# Reading the interface of a minibinder against a PepSY domain protein

A lysine stands out, long and positively charged, on a surface made largely of alanines, leucines and serines. That surface belongs to our target, a PepSY domain-containing protein from Alphaproteobacteria, and the sequence used here may be just one of its domains.

Target: MDVDKAIALVSAAGIELTDRRRNGNDDGWSLSFSNGAALEVGDDGKVSASGKGAEAVASLLGLQAKPAGG

Starting binder, 94 residues: SLRMMASAAAAAVELQIRALENYVKTRAPKGVLPESERVFNEAKKEAEKHVEILKKGGLSSAEIMMHGDKGLDILAKAVIEIQSIIDRYRRENQ

The predicted pose of the binder on its target:
Amino acid sequence: MDVDKAIALVSAAGIELTDRRRNGNDDGWSLSFSNGAALEVGDDGKVSASGKGAEAVASLLGLQAKPAGG
Amino acid sequence: SLRMMASAAAAAVELQIRALENYVKTRAPKGVLPESERVFNEAKKEAEKHVEILKKGGLSSAEIMMHGDKGLDILAKAVIEIQSIIDRYRRENQ
């Protein structure tokens, strides 16, 4: 999934992008959203969600959130 | 589990269909609502094909990812197209 499509899908649900930057590994993008979620979008198209509100963003994108549980 | 993966993928596509439906109903100006609804309904119809495949079961991990990704790609393109329709309408009516 590319960055623009991820932003569009999350935006349609009313969760707005607040920051976009190259990640610390220089192999993808780090996105921050208005609900406190962070999204890592790899150059290989791999996507992972973390932070506050990650479950909502993960559900919208068909991902499994990385924080606790399992 | 493959069953949980498929369920999550299907649920994501279904959630996006509902989000986009609500987005069109609440954000599209009256002047482009029929056009925006047509784009949404076409995308919903195509994305639902992937949802049905995911719900049937019997898919490999790669097949689950492919159908989930195709469903979300259809909907993402629809969001972008609808946003473009709305933006053009607003420019023409300023």

The structures and effects on binding described here are all a prediction model's estimates, presumably sensible but never measured.

The lysine is target K5, which forms a salt bridge with binder D73. Also on the binder's third helix, L72, A76, V79 and I80 together cover target K5, A8, L9, A12 and L61. From the first helix, binder L15, Q16, A19 and Y23 meet target L9, A12, A13, S59 and L60. Each mutant is made from and compared with the reference, meaning the best design so far.

## 1. A12->T

Binder A12, on the first helix, only grazes target S59 and G62. With threonine here, the mutant ranks far better and becomes the reference.

T12 rests against target G62, a loop residue just past a helix. Glycine has no side chain and leaves its backbone accessible, so a slightly larger, partly polar neighbour probably fits this spot more closely than alanine does.

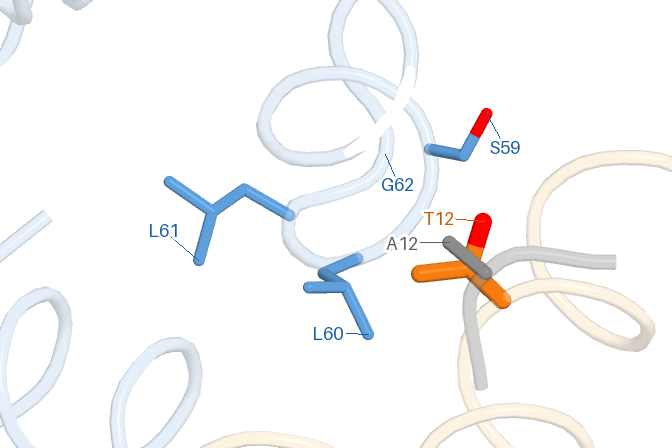
Binder A12->T, with the old side chain in gray, the new one in orange and target S59, L60, L61 and G62 in blue. Dashes in these pictures mark polar contacts in a single prediction; only those that persist from model to model count as bonds in the text.

## 2. T12->I

Isoleucine replaces the binder threonine that lies against target G62. The result ranks far worse, and T12 stays.

I12 still touches G62, but other contacts disappear along the first helix: binder L15 with target S59, binder A19 with target A13, and the hydrogen bond from binder Q16 to the target L9 backbone. Both side chains are beta-branched, so isoleucine's extra bulk or missing hydroxyl is the likelier cause, perhaps by shifting the helix.

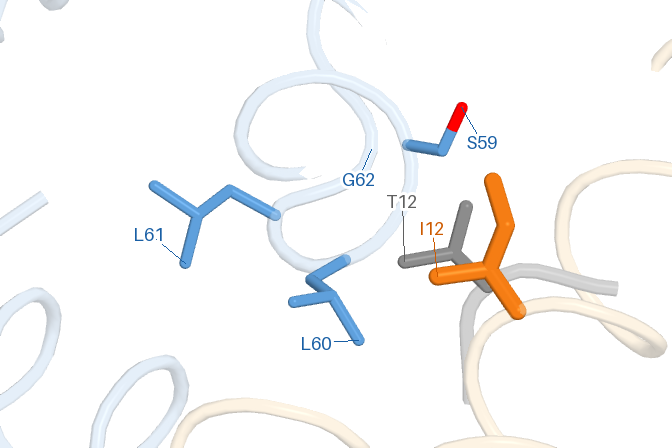
Binder T12->I beside target S59, L60, L61 and G62.

## 3. T12->N

The same threonine, next to target G62, now becomes asparagine. This mutant ranks worse and is set aside.

N12 keeps the G62 contact and hydrogen-bonds to the target S59 backbone, while binder L72 and K77 gain contact with target L61 and K5, respectively. These gains do not explain the result. One possibility is that the new hydrogen bond fails to repay the cost of stripping water from the amide.

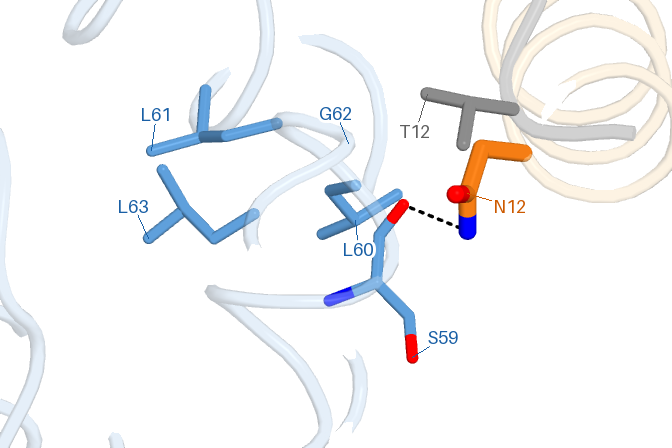
Binder T12->N with target residues S59 through L63.

## 4. E21->A + V79->F

Binder E21, on the first helix, has no lasting contact with the target, while V79, on the third, sits against target A8 and A12. Together the mutations rank better, and both are carried forward.

F79 spans target A8, S11 and A12, whereas A21 remains out of contact. Binder L72 gains target L9, and binder Q83 loses a hydrogen bond to target S11. A broad ring plausibly suits this patch of short side chains, but alanine also favors helices, and this pair cannot separate the effects.

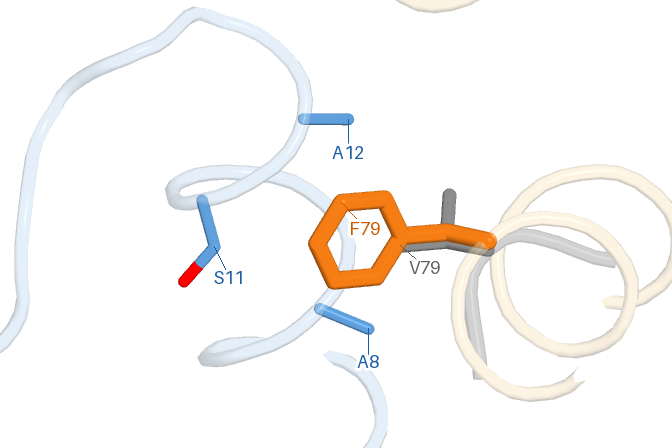
Binder V79->F with target A8, S11 and A12.

## 5. Y23->F

Binder Y23 leans on target A12 from the first helix, and phenylalanine removes only its hydroxyl. The mutant ranks about the same, so the reference keeps Y23.

F23 just brushes target S11 and A12. Apparently neither the hydroxyl nor the closer contact contributes much here.

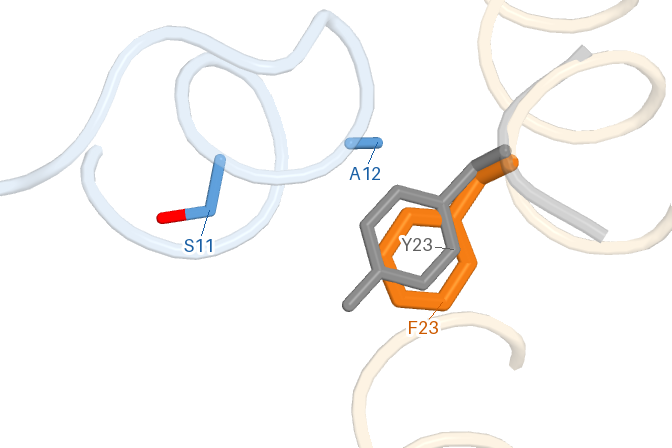
Binder Y23->F next to target S11 and A12.

## 6. Q16->N + M65->E + S84->A

Binder Q16, on the first helix, lies against target L9 and hydrogen-bonds to the backbones of L9 and L60. Binder M65 and S84, on the third helix, make no steady target contact. The combination ranks better and takes over as the reference.

The shorter N16 retains only the bond to target L60, and binder T12 eases away from target G62. E65 and A84 stay off the interface. The contacts offer no explanation for the gain, which could come from a less flexible side chain at 16 or from changes within the binder itself.

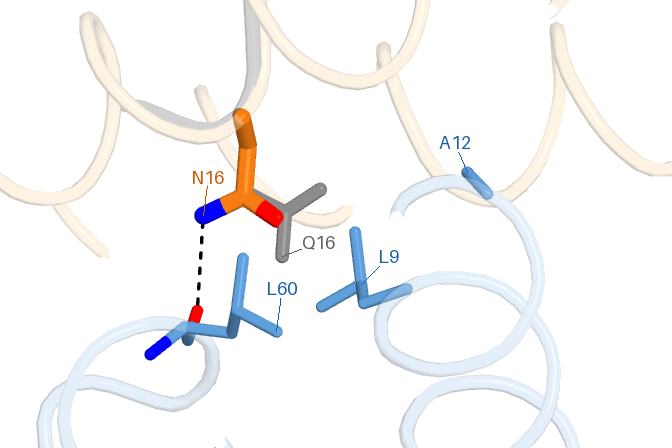
Binder Q16->N among target L9, A12 and L60.

## 7. N16->F + I80->M

Binder N16 bonds to the target L60 backbone, and I80, on the third helix, rests on target A8. Replacing both gives a mutant that ranks far worse, and neither change is kept.

F16 touches target L9 and L60, but its ring cannot supply the hydrogen bond, and M80 hardly reaches A8. Binder L15 also loses target S59, and the backbone of binder D69 loses its hydrogen bond to target K5. The ring may crowd the interface, although the looser fit at 80 could share the blame.

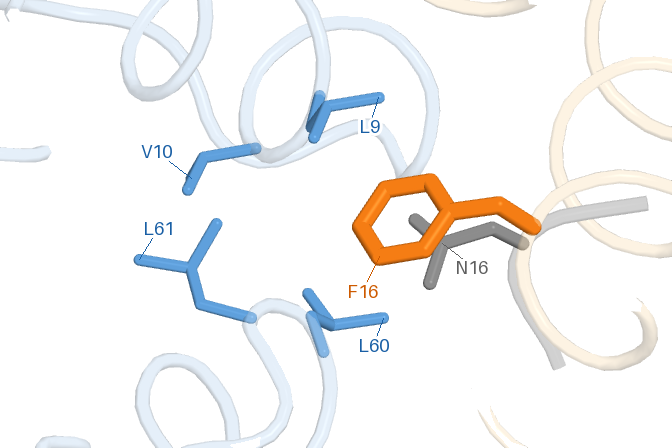
Binder N16->F with target L9, V10, L60 and L61.

## 8. R27->Y

Binder R27, far along the first helix, skims the target loop residues G14 and E16. With tyrosine the ranking is essentially unchanged, and R27 remains.

Y27 makes no persistent target contact. An arginine near a glutamate can suggest a useful charge pair, but this one seems to add little.

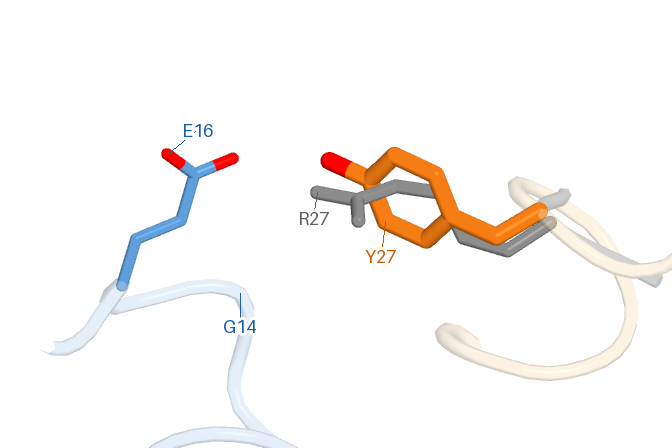
Binder R27->Y near target G14 and E16.

## 9. T12->A

In the current reference, binder T12 only lightly touches target S59 through G62. Restoring the original alanine ranks far worse, so threonine is retained.

Binder A12 grazes target S59, L60 and G62. Elsewhere, binder Y23 loses target A12, while binder L72 gains target L61. This reversal agrees with mutant 1 in a new background: threonine matters even where its contacts look faint, perhaps because it helps seat the first helix.

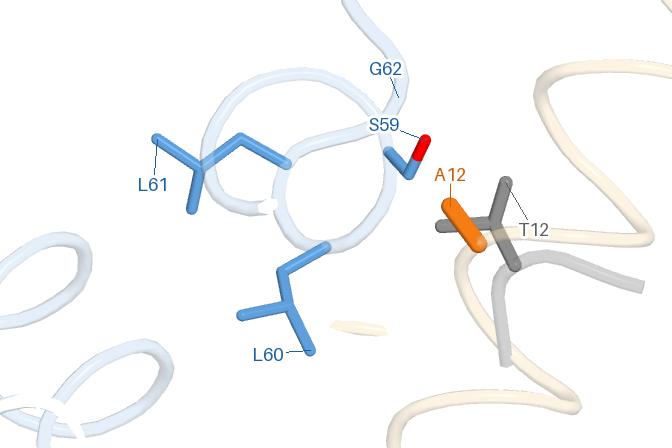
Binder T12->A alongside target S59, L60, L61 and G62.

## 10. L20->D + L72->I + L75->F

Binder L20, on the first helix, is in slight contact with target A12. On the third helix, L72 presses against target L9, which L75 only brushes. This mutant ranks far worse, and all three leucines stay.

D20 and F75 remain marginal contacts, I72 touches target K5 and L9, and binder T12 settles against target G62. Nothing there accounts for the drop. The leucines may support the binder's own fold, which a charge or a change of shape could disturb, but no single mutation can be blamed.

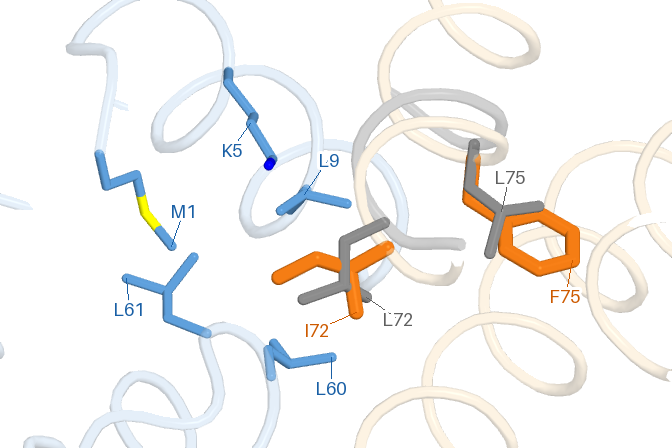
Binder L72->I + L75->F with target M1, K5, L9, L60 and L61.

## 11. F79->A

Alanine removes the binder ring that covers target A8, S11 and A12. The design ranks worse, leaving F79 in place.

A79 reaches only A8. Binder K77 now lies against target K5, bringing like charges together, and the binder D69 backbone loses its bond to that lysine. This single mutation supports the idea that coverage of the shallow patch is useful, though it does not directly compare phenylalanine with valine.

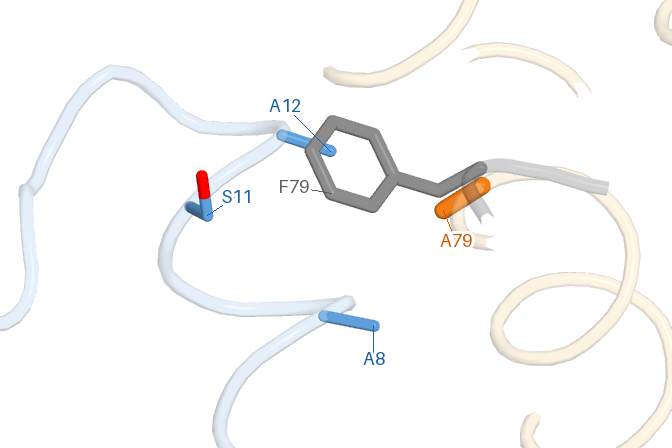
Binder F79->A beside target A8, S11 and A12.

## 12. T12->N + N16->Q

Binder T12 lightly contacts target S59 through G62, and N16 bonds to the target L60 backbone. Lengthening both side chains ranks worse, so the reference holds.

N12 bonds to the target S59 backbone and touches G62. Q16 bonds to the target L9 and L60 backbones and rests on L9, while binder L72 moves from target L9 to L61. As in mutant 3, extra hydrogen bonds bring no better ranking. N12 alone might explain this, so the effect of Q16 remains uncertain.

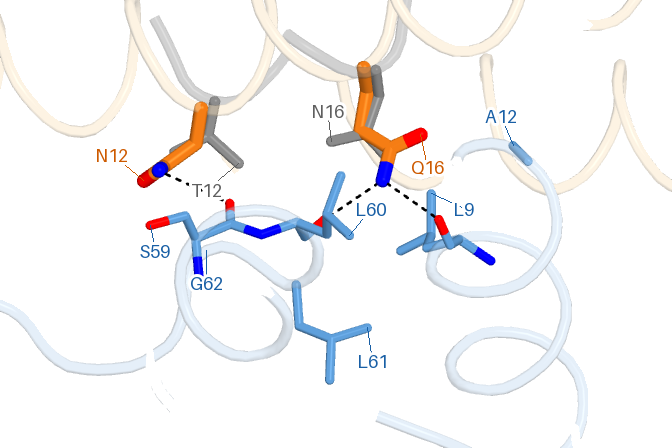
Binder T12->N + N16->Q with target L9, A12 and S59 through G62.

## 13. N16->W + A19->Y + A76->V

Besides the bond from binder N16 to target L60, this mutant alters two close contacts: binder A19 with target A13, and binder A76 with target K5 and L9. It ranks far worse and is discarded.

The binder can no longer be placed reliably on the target, so there are no new contacts to interpret. All three side chains grow, and crowding is a reasonable guess, since alanines at an interface often mark places with little spare room.

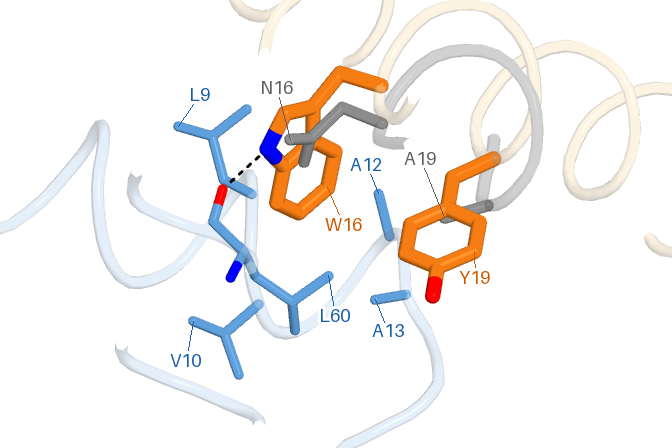
Binder N16->W + A19->Y with target L9, V10, A12, A13 and L60.

## 14. T12->N + N16->V + F79->Y

In the reference, binder T12 skims target S59 through G62, N16 bonds to target L60, and F79 covers target A8, S11 and A12. Changing all three ranks worse, and none is adopted.

N12 touches G62 and bonds to the backbones of target S59, L60 and G62. V16 lies against target L9 and L60 without a hydrogen bond, and Y79 covers the same patch as phenylalanine. The cost probably arises on the first helix, where the chemistry of the contacts changes most.

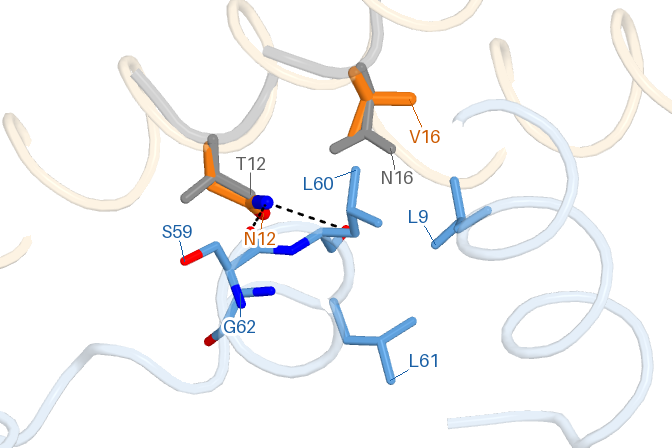
Binder T12->N + N16->V near target L9 and S59 through G62.

## 15. L72->W

Binder L72, which sits against target L9, becomes tryptophan. The mutant ranks far worse, and leucine stays.

The prediction settles on no trustworthy arrangement of the complex. The large indole probably cannot fit the space that leucine occupies, even though both are hydrophobic.

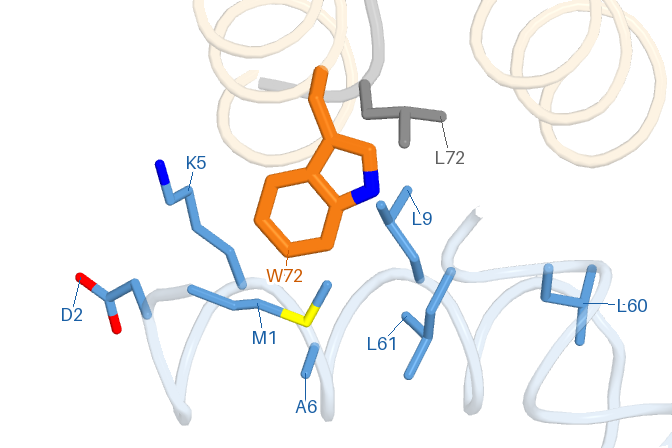
Binder L72->W among target M1, D2, K5, A6, L9, L60 and L61.

## 16. T12->N + N16->V

Binder T12, lightly touching target S59 through G62, and N16, bonded to target L60, change again, this time with F79 left alone. The pair ranks far worse and is not kept.

N12 bonds to the target S59 and L60 backbones and touches G62, while V16 meets target L9 and L60. Valine gives up the hydrogen bond and is a modest helix former, which may compound the cost of N12. Mutant 14 differs only by Y79 and falls less, hinting that tyrosine helps in that background, although it is untested on the reference alone.

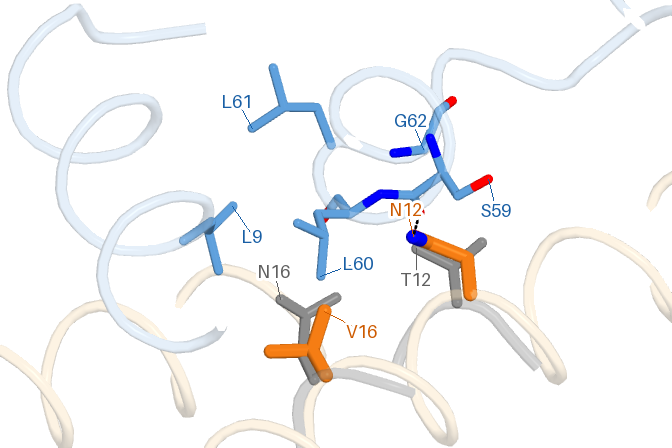
Binder T12->N + N16->V with target L9, S59, L60, L61 and G62.

## The resulting design and what the target wants

The best design is mutant 6, which carries A12->T + Q16->N + E21->A + M65->E + V79->F + S84->A. It ranks far better than the start, and its interface is predicted with confidence.

Final binder: SLRMMASAAAATVELNIRALANYVKTRAPKGVLPESERVFNEAKKEAEKHVEILKKGGLSSAEIEMHGDKGLDILAKAFIEIQAIIDRYRRENQ

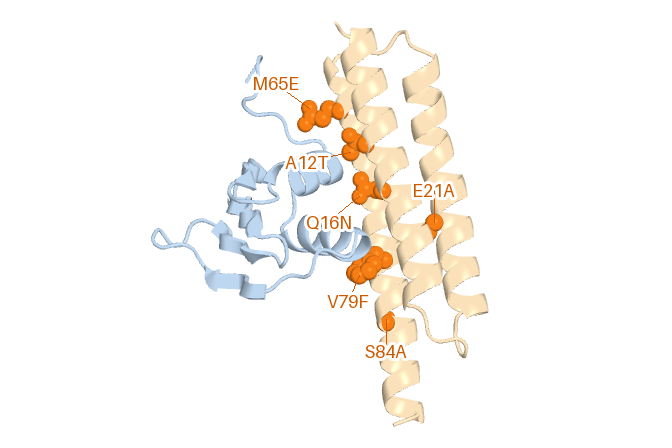
The whole final complex, with the target in pale blue, the binder in pale orange and side chains that differ from the start as orange spheres.

On the binder's first helix, the predictions favor compact polar residues facing target S59 through G62. Threonine at 12 has the clearest support, outranking alanine, isoleucine and asparagine. At 16 they favor an amide that reaches the target L60 backbone, although this position only ever changes alongside others. Binder L15, A19 and Y23 supply the surrounding packing, with phenylalanine tolerated at 23 and tyrosine at the peripheral position 27.

On the third helix, they favor an aromatic ring at 79 over target A8, S11 and A12, and leucine at 72 against target L9. The best design also keeps a small A76, I80 against target A8, and both the D73 salt bridge and the D69 backbone bond to target K5, though none of these positions is tested alone.

The predictions argue against tryptophan at binder position 72, against combinations that put bulky residues at 16, 19 and 76, and against replacing the leucines at 20, 72 and 75 together. They also give no reason to chase hydrogen bonds for their own sake: on this shallow surface, predicted binding seems to depend more on side chains of the right size and polarity.